# Nineteen Mutants of a Nanobody, One Interface

The target is a secretion system C-terminal sorting domain-containing protein from unclassified Bacteroidota.

Target sequence: MTDPCFNYTGVEENVSGTEDFSIFPNPTNGIFLIKSNNGINEIKIYNVLGEKIYKIKDCKQMKSIEINLSYYPKGVYFVKINDNNKIYTQKILIK

Starting nanobody, numbered straight along the chain: EVQLVESGGGLVQAGGSLRLSCVASGIIIRRLPMAWYRQPPGNERDWVATIFRSDEYYADSVKGRFTVSRDNAKNTLYLQMNSLEPEDTATYYCWDFHNEIWGQGTLVTVSS

Folding the sequences together gives this model.
């Protein structure tokens, strides 16, 4: 299992605006970037049935993490992001 | 601390309708994906429907007959079940994606 928190080596972009996080592209081909102003501690991803298909923890408060779900079925998924203060949920579409 | 309590089950004739409720406490469901599952007697739990914000998703076996909805002011999840069939007989559970908890269930029995 690949751990994106430990494999991310790209240049981190500042997240601006009023959002605490962003996920892009959405829709995606399965590869997307999660950025957070507050840092990211844990990510869980669920299909529409509520089955957990992906989990990363101990992300060391990284502000940018790349996720690859290109081998998963196309469809809607829910991304839970925990920054140790709040839990955020975002819908993504893999097409 | 987090609790989900289902209600509204009972005995109903085939072709009838029921509305199930799931009252949540210790969490605010407005921002969460929530689901209904059902467990027929002697069988595994099957997914029924999911709601997140304005998006609704249904299992093929219930599409067109069941409607999932939510009342954010009452922190309550609903399942409106129409055109009930004997195969809909099951214990119905609500499921909270993020806390990964089940309610205690409410039994629906559909007689022919």
């Amino acid at each position: 299992m690949t751990d994106p928190c430990f494999n991310y080596t790209g240049v981190e972009e500042n997240v601006s605006g009023t959002e605490d996080f962003s996920i892009f592209p959405n829709p995606t081909n399965g590869i997307f970037l999660i950025k957070s102003n507050n840092g990211i501690n844990e990510i869980k991803i669920y299909n529409v049935l509520g089955e957990k298909i992906y989990k990363i923890k101990d992300c060391k408060q990284m502000k940018s993490i790349e996720i690859n779900l290109s081998y998963y079925p196309k469809g809607v998924y829910f991304v839970k992001i925990n920054d140790n203060n709040k839990i955020y949920t975002q819908k993504i579409l893999i097409k | 601390e987090v609790q989900l309590v289902e209600s509204g089950g009972g005995l109903v004739q085939a072709g009838g309708s029921l509305r199930l409720s799931c009252v949540a406490s210790g969490i605010i469901i407005r921002r969460l994906p929530m689901a209904w599952y059902r467990q027929p007697p002697g069988n595994e739990r099957d997914w029924v429907a999911t709601i997140f914000r304005s998006d609704e998703y249904y299992a093929d076996s219930v599409k067109g007959r069941f409607t999932v909805s939510r009342d954010n002011a009452k922190n309550t999840l609903y399942l409106q079940m129409n055109s009930l069939e004997p195969e809909d007989t099951a214990t119905y559970y609500c499921w909270d994606f993020h806390n990964e908890i089940w309610g205690q269930g409410t039994l629906v029995t559909v007689s022919s």

Nobody has made or tested any of these binders; the structures and the effects on binding are all computed predictions.

## 1. F97L

The first mutant replaces Phe97, in CDR3, with leucine, and it underperforms the starting design by a wide margin in silico. The start remains the current lead. In that lead, Phe97 packs on the target's Tyr46, Val48, Leu49, Gly50 and Phe78, and its backbone hydrogen-bonds to Tyr46. With Leu97 the model finds no dependable placement, so there are no new contacts to read. Leucine is hydrophobic too, and the contacts alone don't explain so large a drop.

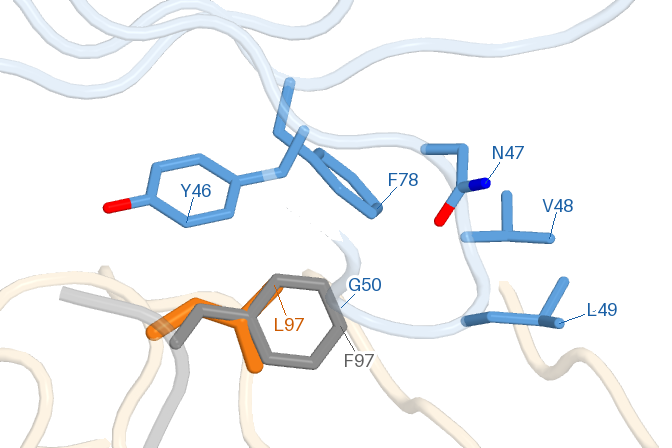
F97L in close-up, with the old side chain in gray, the new one in orange, and target residues including Tyr46, Val48, Gly50 and Phe78 in blue. These views use one predicted model apiece and draw its polar contacts as dashes; the text counts only contacts that most of the models share.

## 2. Y57L

Next is a CDR2 swap, Tyr57 to leucine. It is predicted to impair binding severely, and the current lead stands. Tyr57 lies against the target's Val48 and Val76 in the lead; the model cannot place Leu57 with any confidence. Leucine keeps the hydrophobic character but loses the aromatic ring and the hydroxyl, so a plausible inference is that this patch calls for more than grease.

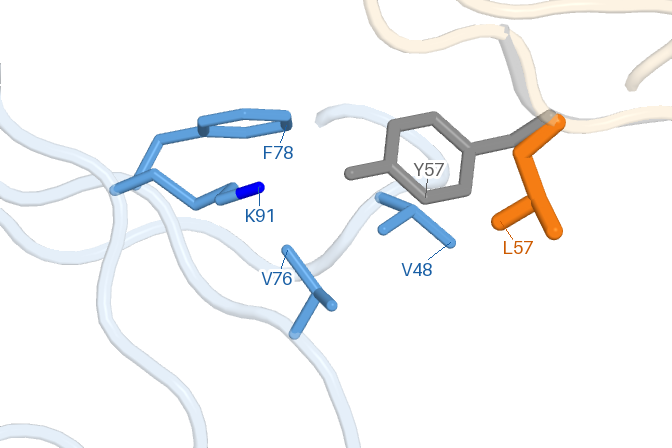
Y57L, laid onto the earlier design's pose, with the target's Val48, Val76, Phe78 and Lys91.

## 3. R53V/Y57S

This mutant carries two CDR2 swaps, Arg53 to valine and Tyr57 to serine. It comes out far behind in the prediction, and neither swap is kept. In the lead, the side chain of Arg53 hydrogen-bonds to the backbone of the target's Thr89, while Tyr57 covers Val48 and Val76. Valine cannot make that hydrogen bond, and serine is too small to replace a tyrosine's packing. Either loss could matter; with no trustworthy pose, the pair cannot be separated.

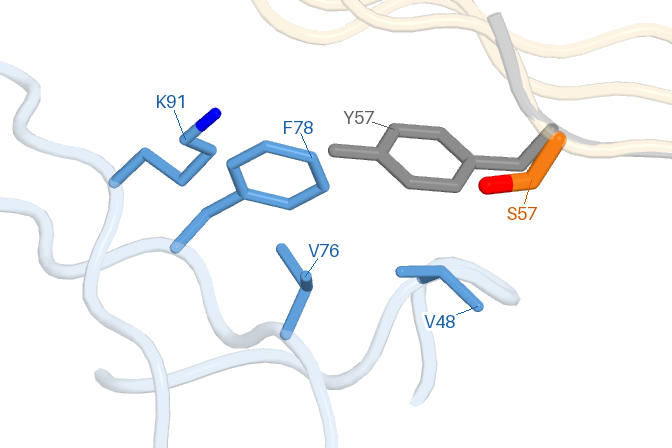
Y57S, laid onto the earlier design's pose, near the target's Val48, Val76, Phe78 and Lys91.

## 4. D55S/H98N

Here Asp55 in CDR2 becomes serine and His98 in CDR3 becomes asparagine. The mutant underperforms in silico, though less drastically than the ones before it, and the lead is unchanged. Asp55 forms a salt bridge with the target's Lys91, and Ser55 keeps only a hydrogen bond to it. His98 touches Tyr46, Lys80 and Thr89; Asn98 holds on to Lys80, including the hydrogen bond from its own backbone, but loses the other two. The lost charge pairing at Lys91 probably contributes, though the two swaps arrive together.

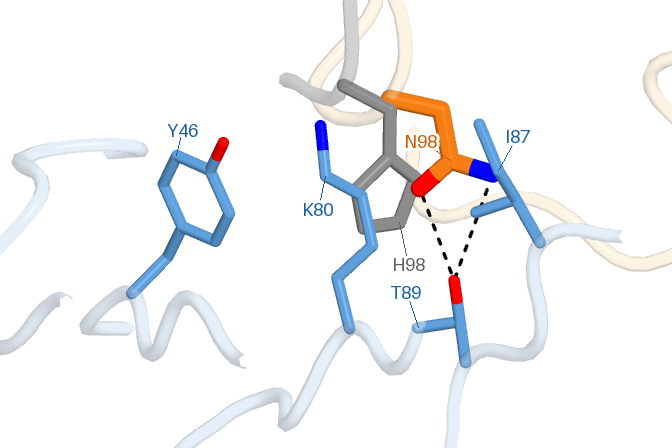
H98N in close-up, with the target's Tyr46, Lys80, Ile87 and Thr89.

## 5. F97V

Position 97 returns, this time with valine, and the prediction barely moves: the mutant is level with the current lead and does not replace it. Val97 packs only on the target's Tyr46 and Gly50, giving up Phe97's contacts with Val48, Leu49 and Phe78 and its backbone hydrogen bond to Tyr46. Meanwhile the side chain of the binder's Trp95 gains a hydrogen bond to the backbone of Gly50, which may offset part of the loss. Why valine holds level when leucine falls so far is not something the contacts reveal.

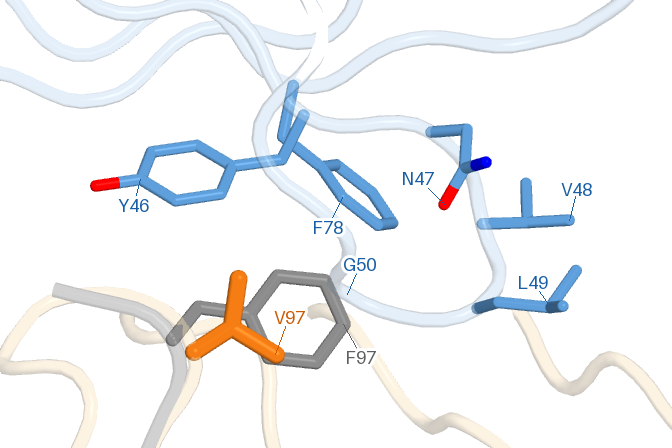
F97V in close-up, with target residues including Tyr46, Val48, Leu49, Gly50 and Phe78.

## 6. F52Y/R53T

Two neighbors in CDR2 change together, Phe52 to tyrosine and Arg53 to threonine. The mutant comes out behind in the prediction, so the lead stays put. Tyr52 still packs on the target's Phe78 and Lys91 but drops Thr89. Thr53 has no lasting contact, so Arg53's hydrogen bond to the Thr89 backbone is gone; threonine is probably too short to restore it. Elsewhere, Trp47 gains a hydrogen bond to the Val48 backbone and Glu100 a salt bridge with Lys80, while Phe97's backbone lets go of Tyr46. The gains don't make up the difference, and the swaps can't be ranked against each other.

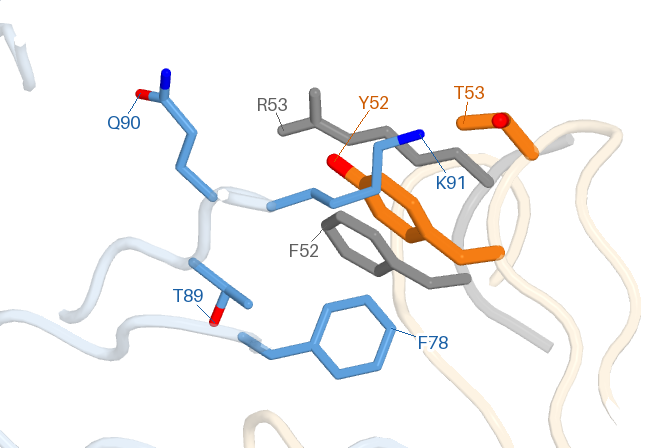
F52Y/R53T in close-up, with the target's Phe78, Thr89, Gln90 and Lys91.

## 7. R31T/F52L

This mutant pairs Arg31 to threonine, in CDR1, with Phe52 to leucine, in CDR2. It is predicted to impair binding greatly, and the lead carries on as it was. Arg31 makes only marginal contact with the target's Thr89, whereas Phe52 packs on Phe78, Thr89 and Lys91. That makes Phe52 the more likely source of trouble, perhaps because leucine lacks the flat aromatic face, but no reliable pose is available to confirm it.

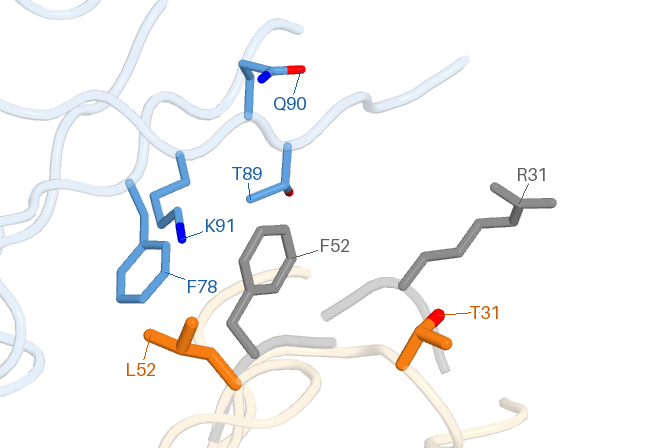
F52L/R31T in close-up, with the target's Phe78, Thr89, Gln90 and Lys91.

## 8. T50I/F97Y

Thr50 in CDR2 becomes isoleucine while Phe97 in CDR3 becomes tyrosine. In silico the mutant underperforms heavily, and both swaps are dropped. In the lead, Thr50's side chain hydrogen-bonds to the backbone of the target's Val48 and also packs on Phe78. Isoleucine has no polar group to make that bond, a likely cost. Tyr97 adds a hydroxyl to a side chain packed among Tyr46, Val48, Leu49, Gly50 and Phe78, but its share of the drop is unknown, as the model settles on no pose.

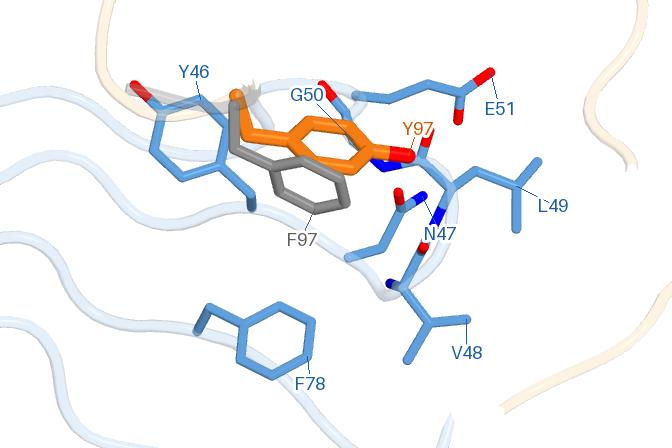
F97Y, laid onto the earlier design's pose, with target residues including Tyr46, Val48, Leu49, Gly50 and Phe78.

## 9. Y57H

Tyr57 is swapped alone once more, now for histidine. The mutant falls far behind in the prediction, leaving the lead in place. Histidine has a ring, but a smaller and more polar one, and the model gives it no confident position against Val48 and Val76. Alongside the leucine result, this suggests that the site favors a large aromatic side chain.

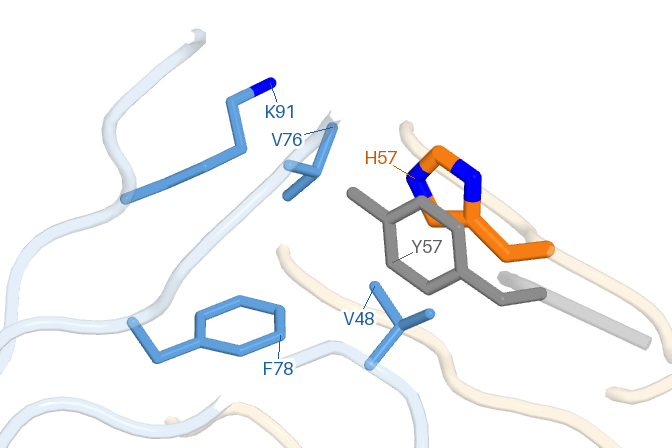
Y57H in close-up, with the target's Val48, Val76, Phe78 and Lys91.

## 10. T50R/D55N

Two CDR2 residues change, Thr50 to arginine and Asp55 to asparagine. Predicted binding is much poorer, and the lead survives intact. Thr50 sits by the target's Val48 and Phe78, where arginine is far bulkier and brings a positive charge. Asparagine is close to aspartate in size but uncharged, so it cannot keep the salt bridge with Lys91. Both changes look unfavorable, yet without a dependable pose neither can be singled out.

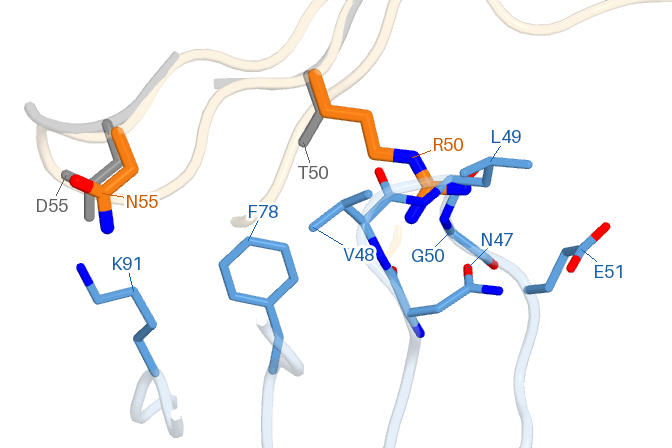
T50R/D55N, laid onto the earlier design's pose, with target residues including Val48, Gly50, Phe78 and Lys91.

## 11. P33L/H98E

This mutant combines Pro33 to leucine, in CDR1, with His98 to glutamate, in CDR3. It outperforms the starting design in silico and becomes the current lead, carrying both swaps forward. Leu33 packs on the target's Phe78 and Thr89, just as Pro33 does. Glu98 now packs on Ile87, and other residues adjust: Trp47 hydrogen-bonds to the Val48 backbone, Tyr57 reaches Phe78, and Phe97's backbone bonds to Lys80 instead of Tyr46. Glu100 loses its salt bridge with Lys52. A negative charge near Lys80 may help, but the pair shares the credit.

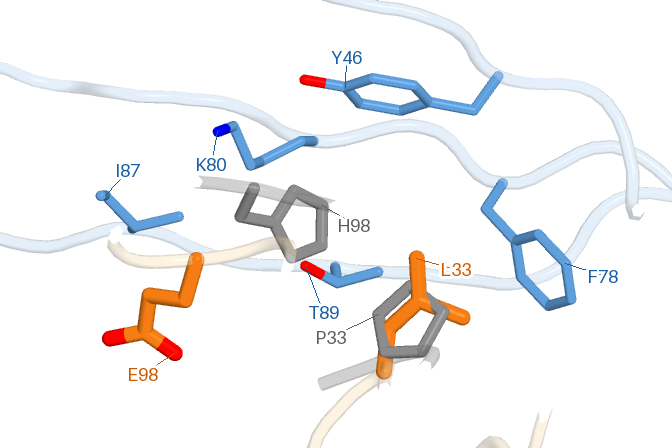
H98E/P33L in close-up, with the target's Tyr46, Phe78, Lys80, Ile87 and Thr89.

## 12. T50W/Y57V

On the new lead, Thr50 becomes tryptophan and Tyr57 becomes valine. The mutant is predicted to bind far less well, and neither swap stays. Thr50 still hydrogen-bonds to the Val48 backbone here, and Tyr57 spans Val48, Val76 and Phe78. Tryptophan is much larger than threonine, and valine much smaller than tyrosine, so both probably fit poorly. The model offers no firm pose to weigh one against the other.

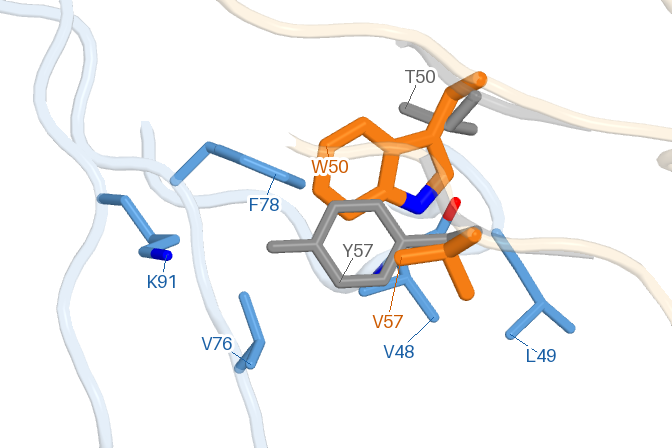
T50W/Y57V, laid onto the earlier design's pose, with the target's Val48, Leu49, Val76, Phe78 and Lys91.

## 13. L33P/F52Q

Leu33 goes back to proline, and Phe52 becomes glutamine. This mutant comes out far behind the current lead, which is retained. Phe52 packs on the target's Phe78, Thr89, Gln90 and Lys91; glutamine is polar and has no ring, so it is a weak substitute against Phe78. The return to proline may cost something too, but the contacts of this mutant cannot be read with confidence.

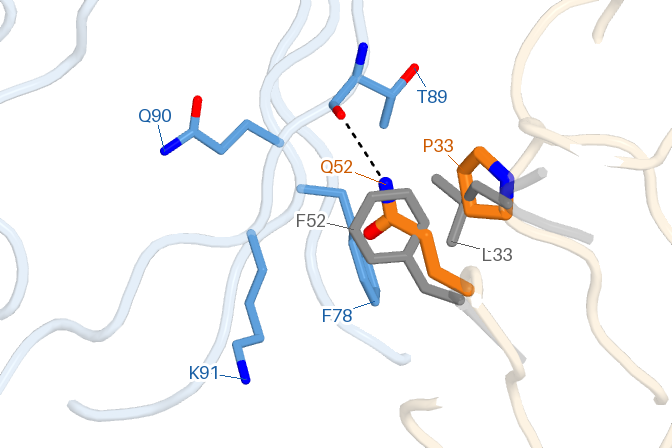
F52Q/L33P in close-up, with the target's Phe78, Thr89, Gln90 and Lys91.

## 14. T50L/E100L

Leucine enters twice, at Thr50 in CDR2 and at Glu100 in CDR3. The prediction drops sharply, and the lead keeps both original residues. Leu50 cannot make Thr50's hydrogen bond to the Val48 backbone. Leu100 has no charge to replace Glu100's salt bridges with the target's Lys44 and Lys80. Both losses make chemical sense as causes, but they come as a pair and without a settled pose.

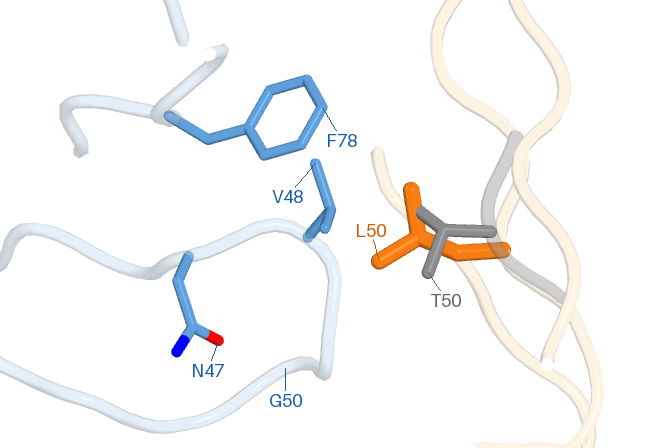
T50L in close-up, with the target's Asn47, Val48, Gly50 and Phe78.

## 15. F97A

Phe97 is swapped for alanine, on its own. The mutant comes out ahead in the prediction and is the new current lead. Ala97 keeps only a contact with the target's Gly50, losing Phe97's packing on Tyr46 and its backbone hydrogen bond to Lys80. Around it, Leu33 now packs on Tyr46, Thr50 on Val48, and Arg53's side chain hydrogen-bonds to the Thr89 backbone. The smaller side chain may make room for Leu33 to reach Tyr46.

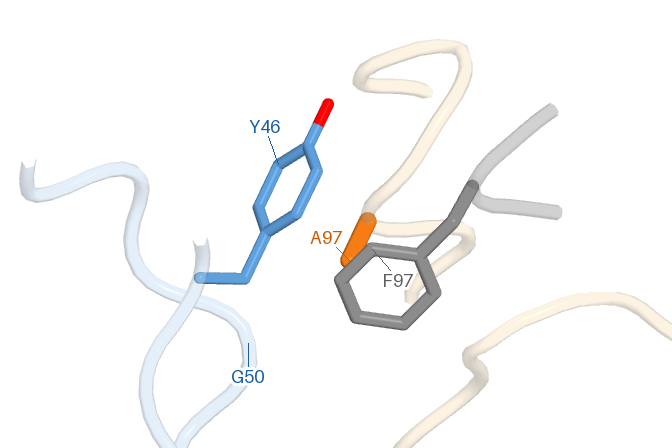
F97A in close-up, with the target's Tyr46 and Gly50.

## 16. L33F/A35T

Two CDR1 residues change, Leu33 to phenylalanine and Ala35 to threonine. The mutant underperforms in silico, and the lead does not move. Phe33 keeps the contacts with Tyr46 and Phe78 and even adds Gly50, while Thr35 only grazes Leu49 and Gly50. The whole pose shifts, however, and Glu98 loses its hydrogen bonds to Lys80 and Thr89. The added bulk may be what disturbs the fit, though which swap does so is unclear.

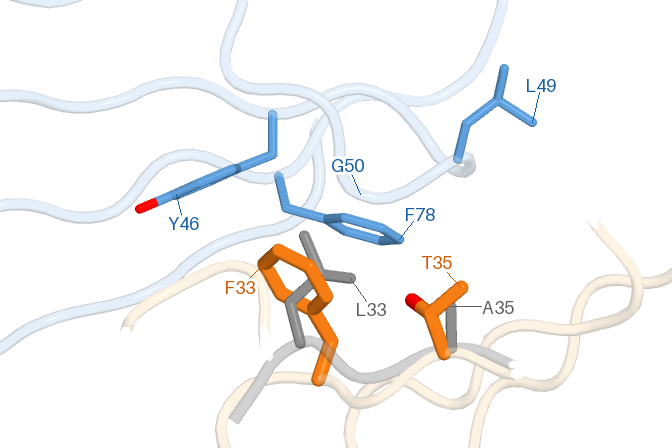
L33F/A35T, with the old binder laid onto the new pose, near the target's Tyr46, Leu49, Gly50 and Phe78.

## 17. E100D

Glu100 becomes aspartate, and the prediction is essentially unchanged. The current lead keeps its glutamate. Glu100 forms a salt bridge with the target's Lys52; Asp100, with the same charge on a shorter side chain, makes no lasting contact. Trp95 also trades its hydrogen bond to the Gly50 backbone for packing on Gly50. The salt bridge to Lys52 therefore seems to add little to this prediction.

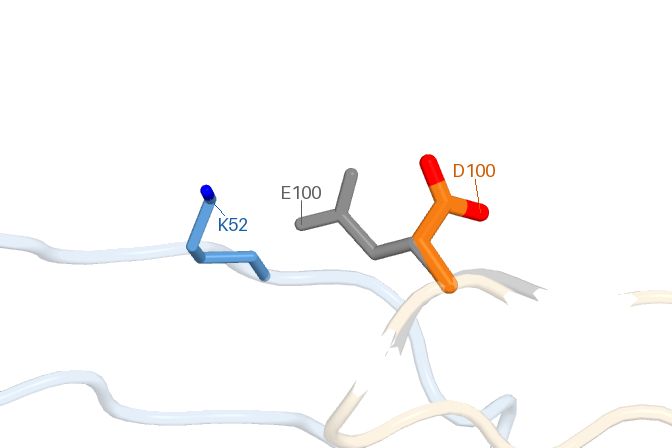
E100D in close-up, with the target's Lys52.

## 18. A35M/R53N

Ala35 becomes methionine and Arg53 becomes asparagine. The result is a steep predicted loss, and the lead stands. Met35 does gain packing on the target's Leu49 and Gly50, but Asn53 fails to hold Arg53's hydrogen bond to the Thr89 backbone, probably because it is shorter. Trp95 and Ala97 both lose their contacts with Gly50. New contacts from Trp47, Thr50 and Glu100 don't rescue the mutant, and the blame can't be divided.

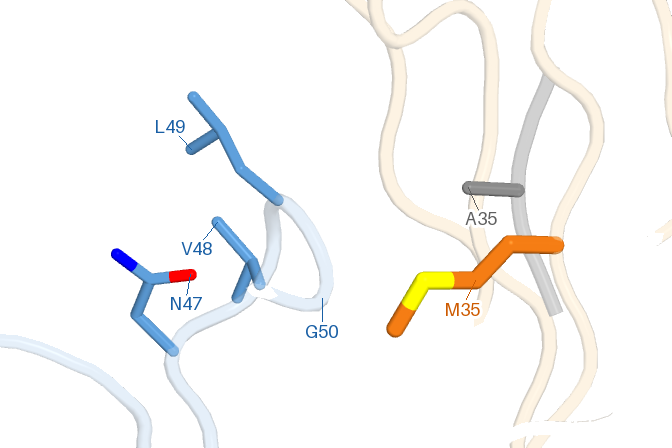
A35M in close-up, with the target's Asn47, Val48, Leu49 and Gly50.

## 19. L33P/D55E

The last mutant returns Leu33 to proline and lengthens Asp55 to glutamate. It is predicted to impair binding greatly, so neither swap is adopted. Glu55 keeps both the packing and the salt bridge with the target's Lys91. Pro33 packs on Phe78 and Thr89 but no longer on Tyr46, and Glu98 loses its hydrogen bonds to Lys80 and Thr89. The visible losses lie away from position 55, which hints at proline without proving it.

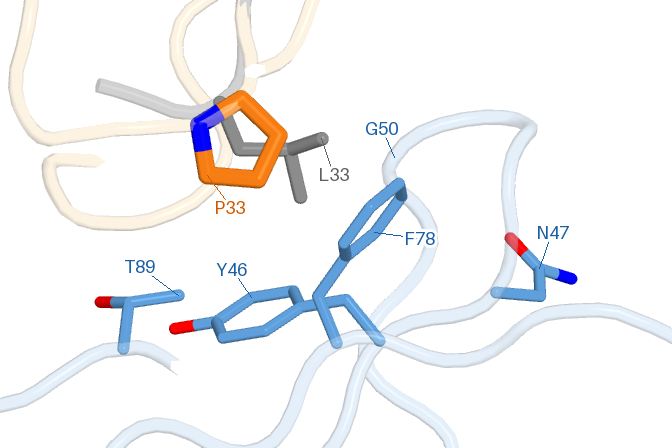
L33P in close-up, with the target's Tyr46, Asn47, Gly50, Phe78 and Thr89.

## The final design

The best design overall is the mutant from trial 15, which carries P33L, H98E and F97A. It outperforms the starting design by a wide margin in silico, with moderate confidence in its modelled interface.

Final nanobody sequence: EVQLVESGGGLVQAGGSLRLSCVASGIIIRRLLMAWYRQPPGNERDWVATIFRSDEYYADSVKGRFTVSRDNAKNTLYLQMNSLEPEDTATYYCWDAENEIWGQGTLVTVSS

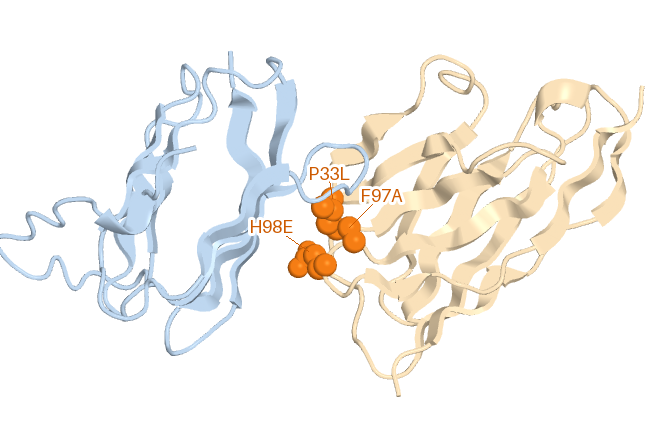
The whole final complex, with the target in pale blue, the binder in pale orange, and the side chains that differ from the start as orange spheres.

## What this target wants from a binder

The predictions favor a binder that covers the hydrophobic patch around Val48, Val76 and Phe78 and also answers the lysines and exposed backbone around it. Tyr57 is the clearest requirement: leucine and histidine each fail alone, and serine and valine fail in pairs, so a large aromatic residue belongs there. Phe52 also looks best left aromatic and nonpolar, although its replacements were only tried alongside other swaps.

Position 50 appears to want a small side chain that can hydrogen-bond to the Val48 backbone. Every larger replacement falls far behind, but always in a pair. Arg53, reaching the Thr89 backbone, and Asp55, facing Lys91, also look worth keeping, with the same doubt.

In CDR3, the predictions favor a small residue at 97. Alanine comes out ahead and valine holds level in the earlier background, while leucine does badly for reasons the contacts don't show. Glutamate at 98 suits a site beside Lys80 and Thr89, and leucine at 33 suits Tyr46 and Phe78, but those two swaps enter together. At 100, aspartate does as well as glutamate, while losing the charge is riskier.

What to avoid, then, is shrinking Tyr57, crowding Thr50, or giving up the charge at Asp55. A new contact is not enough by itself: Phe33 and Met35 both gain some, in mutants that are still predicted to bind less well.